# Tuning a nanobody against an anti-anti-sigma factor

The target, an anti-anti-sigma factor from Gammaproteobacteria: MSVSHEYDKERDCLTLRLEDGFDFSIHRAFRDAYARQDFEPRSYVVDTGSTERIDSSALGMLMLLCERARAHQASIHLVNCSPALRNILRVAGFEKQITIN

The starting nanobody, numbered sequentially along its chain: QVQLQESGGGLVQPGGSLRLSCAASGRIFNILNMSWFRQAPGKEREFVATAIGDGSITFYADSVQGRFTVSRDNAKNTVYLQMNSLKPEDTAVYYCAIVNLDISGKPPSYWGQGTQVTVSS

Modelled complex:
């Protein structure tokens, strides 16, 4: 599975784990993991799996997740973010929207 | 190698408008995003706006939301920043930045030299 997810009821946290690159090929799986109507978690964790493969669709997916999180005041955290991916996200302006580490 | 050239800066009165342009040239394969940052004297560089992919997805810093519009023309590898209702607080050097996937799939970033915008009566 290109994206797996896990919901922690005690922390009200939805974790998305990327199993392969962060690009257009996972866009449906990524959106489906959080778009279920049953979820409005307090926080989202995106585990990038140290991938360096990314395209413009991935940046769009992150922005859409940011907009969803903002709508119900949830935080977003990226973990296992490679230096290359962090630089891409900084240049695209995501550091003010997402906690990266 | 990619080179970025900003233009369109200048002196403008409060409430006025300016349009910045930034053209990318060189070894271009796939520009993921085209962004604007700014740096005012004595302050850290801050994010302003970005246009992702074909330009249909954009977002802005809170301080410029509703006043600035970013757009990109991918046929020309050019990003624009339309700045309306300018305030003295918008005075800064404006930089464009891109992420360009190279032929190896690594995503190097590039920054322009900046263009000065001064909002003053």
């Amino acid at each position: 599975m290109s994206v797996s997810h896990e919901y922690d009821k005690e922390r009200d946290c939805l974790t998305l784990r990327l199993e392969d690159g962060f690009d257009f090929s996972i866009h449906r799986a990524f959106r489906d993991a959080y778009a279920r109507q049953d979820f409005e978690p307090r926080s989202y964790v995106v585990d990038t799996g140290s991938t360096e493969r990314i395209d413009s669709s991935a940046l769009g997916m992150l922005m859409l997740l940011c907009e969803r999180a903002r709508a119900h005041q949830a935080s977003i955290h990226l973990v296992n973010c490679s230096p290359a991916l962090r630089n891409i996200l900084r240049v695209a302006g995501f550091e003010k929207q997402i906690t990266i580490n | 190698q990619v080179q970025l050239q900003e233009s369109g800066g200048g002196l403008v009165q409060p409430g006025g408008s300016l349009r910045l342009s930034c053209a990318a040239s060189g070894r271009i394969f796939n520009i993921l995003n085209m962004s604007w940052f700014r740096q005012a004297p004595g302050k850290e560089r801050e994010f302003v706006a970005t246009a992702i992919g074909d330009g249909s997805i954009t977002f802005y810093a809170d301080s410029v939301q509703g006043r600035f519009t970013v757009s990109r023309d991918n046929a020309k590898n050019t990003v624009y920043l339309q700045m309306n209702s300018l305030k003295p607080e918008d005075t800064a050097v404006y930089y464009c930045a891109i992420v360009n996937l190279d032929i190896s799939g690594k995503p190097p970033s590039y920054w322009g030299q900046g263009t000065q915008v001064t909002v003053s009566s």

Every structure and change in binding here is computed, not measured.

## 1. F59M and K106E

The binder's F59, in CDR2, lies against target M63, G93, F94 and Q97, while K106 in CDR3 has no steady partner. True or false: F59M with K106E would favor binding.

Prediction: False; the pair disfavors it. No reliable pose emerges and neither mutation can be blamed alone, so the starting design stays.

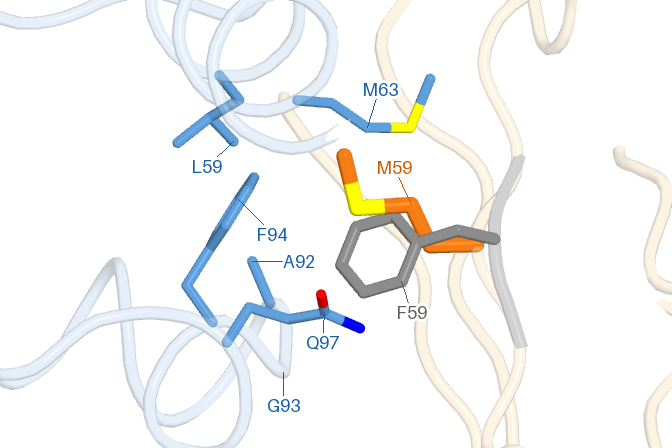
F59M overlaid on the earlier pose near target M63, G93, F94 and Q97, with the old side chain gray, the new one orange and target residues blue. Here and below, any dashes link polar atoms that lie close in one sampled model; a bond that most other predictions lack is treated as absent in the text.

## 2. N33I and K106E

N33, in the binder's CDR1, touches target L59 and A92. Could N33I, with K106E at that unpartnered CDR3 position, give a tighter hold?

Prediction: Yes, far tighter. I33 adds target I88 and V91, E106 meets target A84, and binder L32 gains target L59. Replacing a polar amide with a branched hydrocarbon plausibly suits this greasy patch, though this comparison cannot divide the credit. Both mutations carry forward.

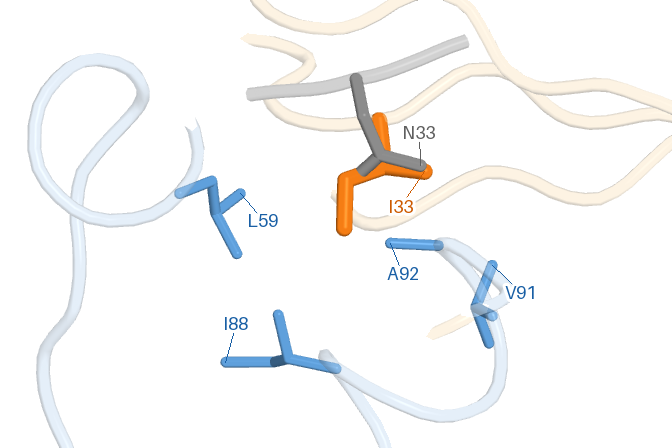
N33I among target L59, I88, V91 and A92.

## 3. A97V

The binder's A97, at the base of CDR3, only grazes target V91. Relative to the best design so far, is A97V a tighter or a looser binder?

Prediction: Neither. Valine packs against target V91, but binder V99 loses target I88, so gain and loss may cancel. Alanine stays.

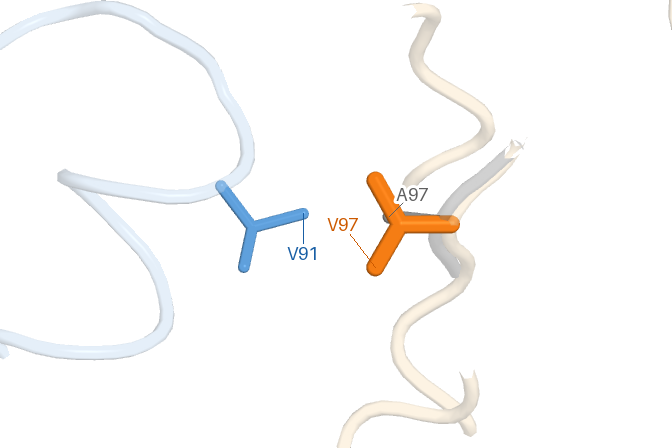
A97V beside target V91.

## 4. T50R and V99H

Binder T50 in CDR2 rests on target A92, and V99 in CDR3 on target I88 and V91. Is T50R with V99H deleterious to binding?

Prediction: Yes, severely, and the pose becomes uncertain. Both mutations put bigger, more polar groups against nonpolar surface, so either could be responsible.

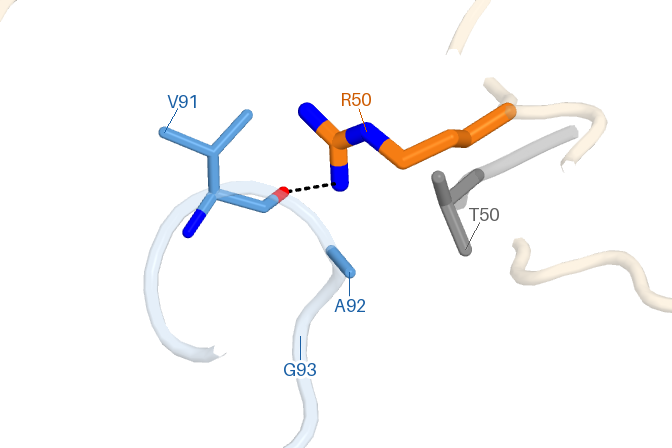
T50R near target V91, A92 and G93.

## 5. I33M

The binder's I33 nestles among target L59, I88, V91 and A92. True or false: I33M would favor binding.

Prediction: False; it strongly disfavors binding, leaving no dependable pose. Methionine is also hydrophobic, but longer and unbranched, which suggests that shape matters here too.

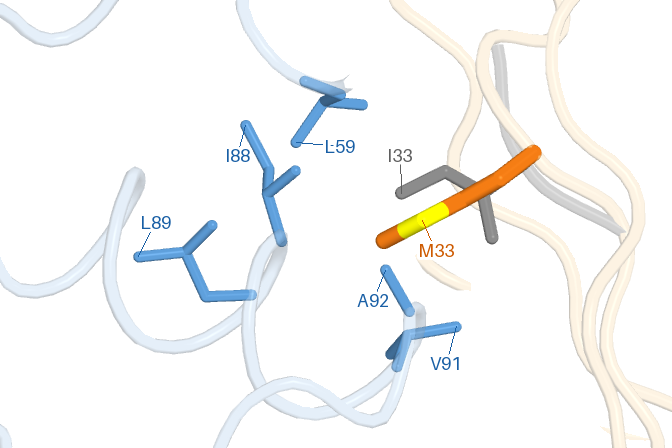
I33M overlaid on the earlier pose, with target L59, I88, V91 and A92.

## 6. P107S and S109N

In CDR3, binder P107 leans on target I88, and S109 hydrogen-bonds to target N87. Could P107S with S109N tighten the hold?

Prediction: No, the hold stays similar. S107 still touches target I88, while N109 keeps the hydrogen bond and adds target V91. Preserving the old contacts may explain the tolerance. Neither mutation is kept.

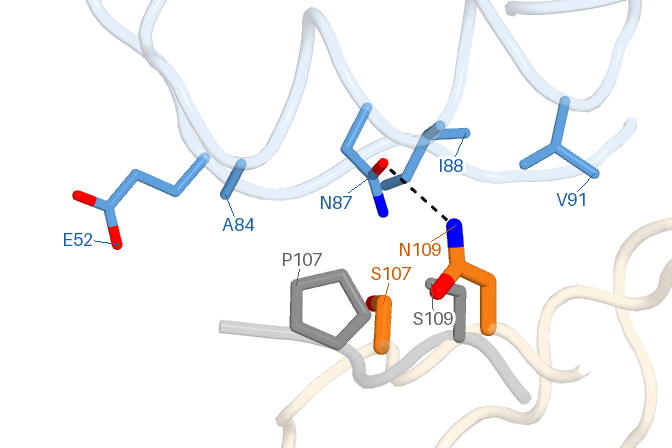
P107S and S109N near target N87, I88 and V91.

## 7. I52F

I52, in the binder's CDR2, sits against target S56 and L59. Is the I52F variant a tighter or a looser binder?

Prediction: Much looser. The ring keeps target L59 and trades S56 for A92 and F94. Binder P107 gains target A84, but L32 loses target L59 and I57 loses target M63. The extra bulk seems to unseat its neighbors.

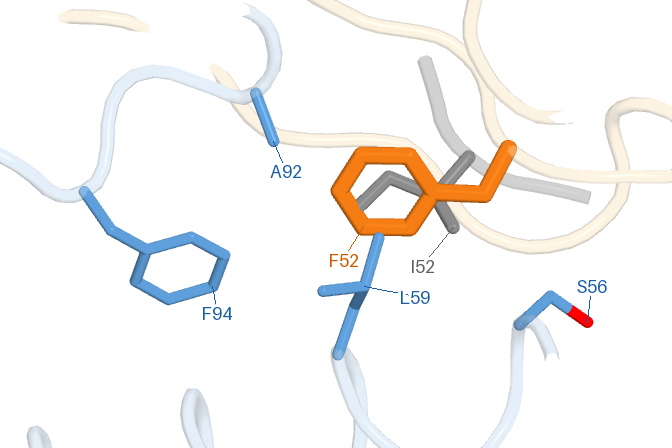
I52F with target S56, L59, A92 and F94.

## 8. I52P

Binder I52, still in place, covers target S56 and L59. Is I52P deleterious to binding?

Prediction: Yes, very much so, and the binder cannot be placed with confidence. Proline has less reach and constrains the backbone. Together with phenylalanine's result, this suggests a site closely fitted to isoleucine.

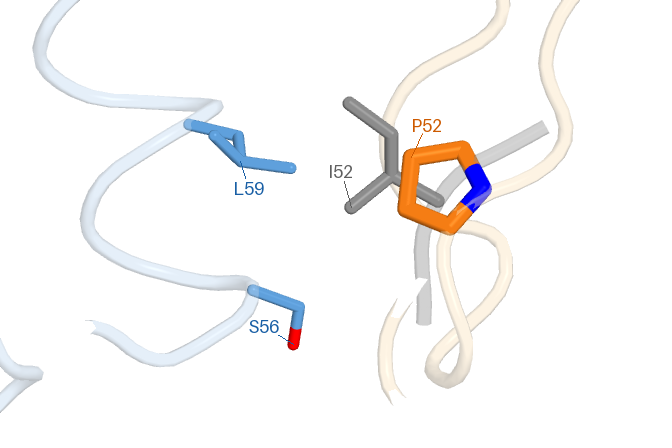
I52P beside target S56 and L59.

## 9. G53I

Next along CDR2, binder G53 hardly touches target S56. True or false: G53I would favor binding.

Prediction: False; it disfavors binding. I53 meets target S56, but binder I52 loses that same contact. The new side chain may simply displace its neighbor, or the loop may need glycine's flexibility.

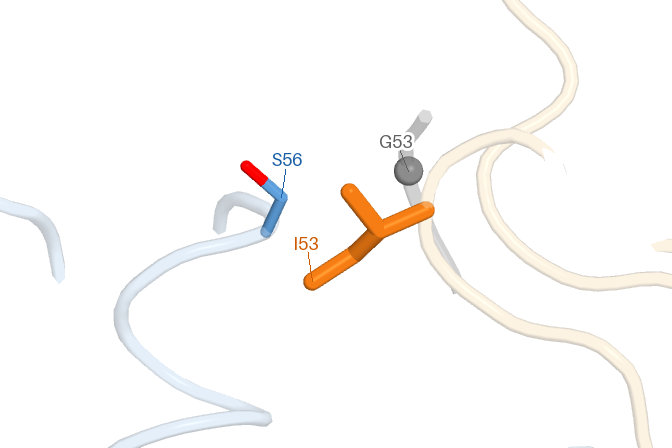
G53I next to target S56.

## 10. I57H

The binder's I57, also in CDR2, packs against target M63. Could I57H give a tighter hold?

Prediction: No, a looser one. Histidine keeps target M63 and adds G60, so the contacts alone don't explain the drop. A polar ring is probably a poorer partner for methionine than isoleucine is.

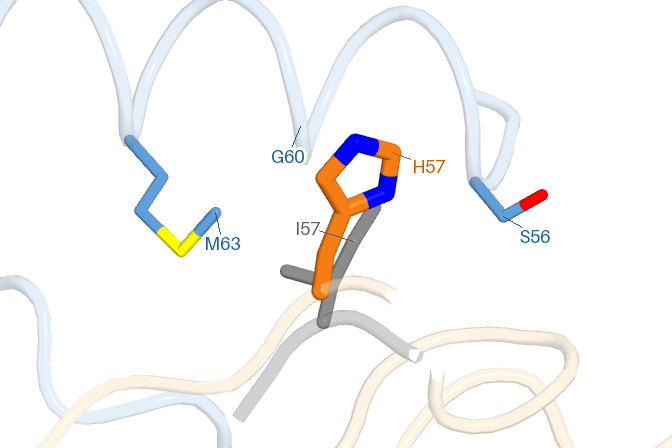
I57H near target S56, G60 and M63.

## 11. A97L and P107N

Binder A97 just brushes target V91, and P107 rests on target I88. With A97L and P107N, is the binder tighter or looser?

Prediction: Far looser. L97 packs against target V91 and N107 keeps target I88, but binder I33 and S35 lose their packing on target V91, and V99 loses target I88. Leucine may crowd a spot that just accommodates valine, although the asparagine could also contribute.

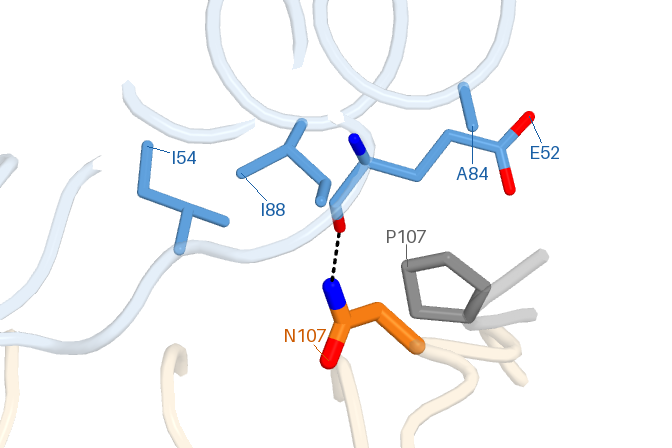
P107N near target E52, I54, A84 and I88.

## 12. V99P and S109D

Binder V99 covers target I88 and V91, while S109 hydrogen-bonds to target N87. Is V99P with S109D deleterious to binding?

Prediction: Yes. P99 adds target N87, and D109 exchanges the hydrogen bond for a salt bridge to target R90 and contact with V91. Binder L101 also gains target I88. Farther away, however, binder L32 and I33 lose target L59, and I57 loses target M63. That lost hydrophobic packing probably outweighs the new charge pair.

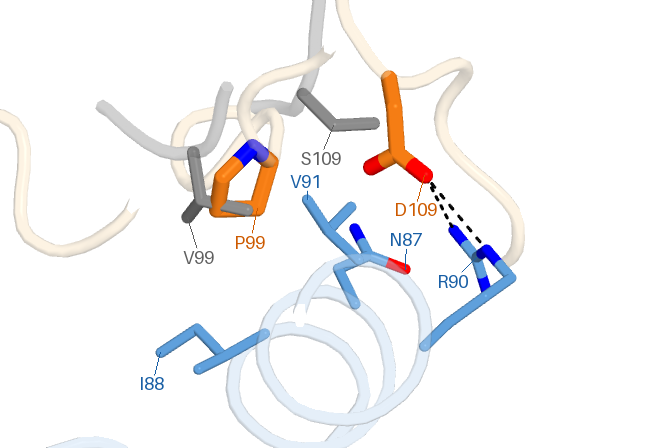
V99P and S109D with target N87, I88, R90 and V91, the old binder overlaid on the new pose.

## 13. L101Q

L101, in the binder's CDR3, makes only glancing contact with target I54. True or false: L101Q would favor binding.

Prediction: False; binding is about the same. Glutamine hydrogen-bonds to the backbone of target I54, but such a bond may only replace one with water. Leucine stays.

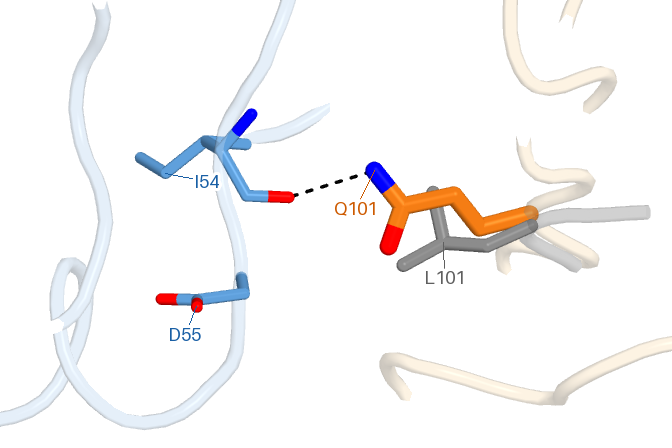
L101Q beside target I54 and D55.

## 14. L32A

In CDR1, binder L32 spans target D55, S56 and L59. Could L32A tighten the hold?

Prediction: No, it loosens it. Alanine reaches only target S56. Binder L101 picks up target D55 and P107 picks up target A84, but these apparently cannot replace leucine's coverage.

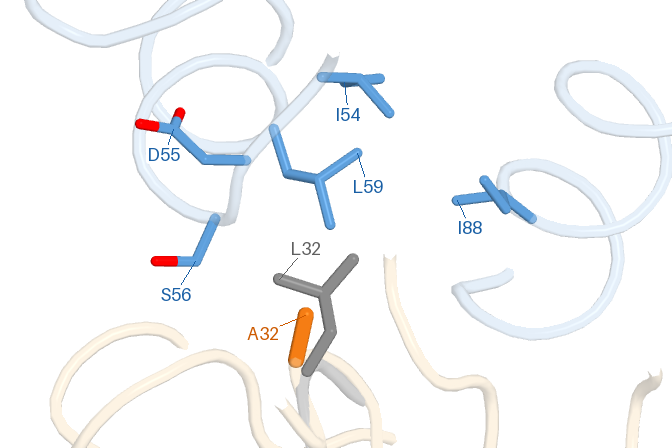
L32A near target D55, S56 and L59.

## 15. F59M

In the best design so far, binder F59 packs only against target M63. Is F59M on this background a tighter or a looser binder?

Prediction: Tighter, and the mutation carries forward. Methionine keeps target M63 and adds F94, perhaps because a flexible chain can settle where a rigid ring cannot.

This design differs from design 1 only by N33I, yet is predicted to bind far better. That singles out I33 as important and suggests that methionine's benefit depends on its surroundings.

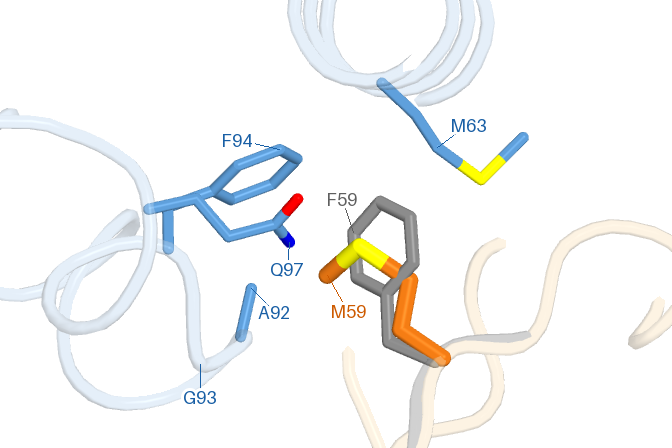
F59M with target M63, G93, F94 and Q97.

## 16. I98P

The binder's I98, early in CDR3, has only marginal contact with target V91. Is I98P deleterious to binding?

Prediction: Yes, strongly, with no trustworthy pose. There is little direct contact to lose, so the likelier cause is structural: proline removes a backbone hydrogen-bond donor and may distort the loop's base.

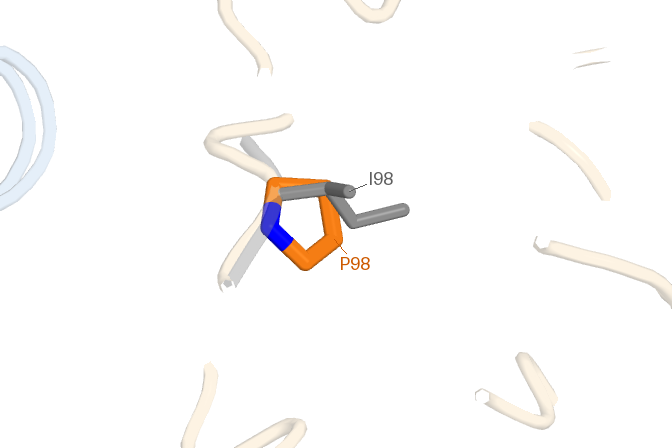
I98P overlaid on the earlier pose, with no target residue close enough to draw.

## 17. P107L

Binder P107 now touches target A84 and I88. True or false: P107L would favor binding.

Prediction: True, and it is kept. Leucine retains target I88 but loses A84, so the contacts don't explain the gain. A larger hydrophobic side chain may cover target I88 better than proline does, or than the polar serine and asparagine in the earlier paired mutations.

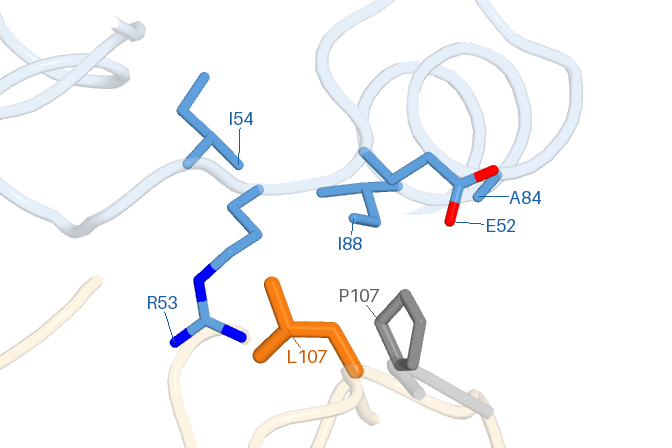
P107L near target I54, A84 and I88.

## What this target wants

The best design overall carries N33I, F59M, K106E and P107L. It has a confidently modelled interface and is predicted to bind far better than the start.

Final sequence: QVQLQESGGGLVQPGGSLRLSCAASGRIFNILIMSWFRQAPGKEREFVATAIGDGSITMYADSVQGRFTVSRDNAKNTVYLQMNSLKPEDTAVYYCAIVNLDISGELPSYWGQGTQVTVSS

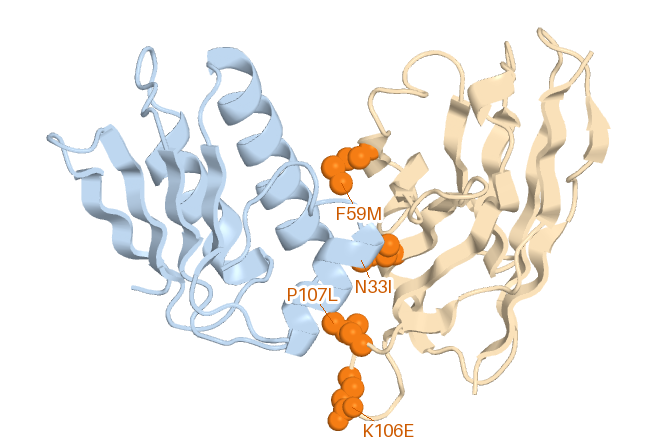
The final complex, with the target pale blue, the binder pale orange and side chains that differ from the start as orange spheres.

The predictions favor well-fitted aliphatic side chains over the target's largely helical, hydrophobic face: L59, M63, I88, V91, A92 and nearby F94. On the binder, that means isoleucine at 33 in the center, with L32 and I52 sharing target L59. I57 and flexible M59 cover target M63, while V99 and L107 cover target I88.

Binder F37, F47 and T50 complete the packing along target V91 to G93. Polar links accompany it, from binder S35 to the backbone of target V91, S109 to target N87, and D62 to target R70. Of these six binder positions, only 50 and 109 are varied, both in paired mutations.

The predictions disfavor methionine at binder position 33, extra bulk at 52 or 53, trimming 32, histidine at 57 and proline at 52 or 98. Paired mutations also suggest caution with large polar residues at 50 and 99, and with leucine at 97. Designs that add a hydrogen bond or salt bridge show no predicted gain here, so the safer course is to protect the hydrophobic fit.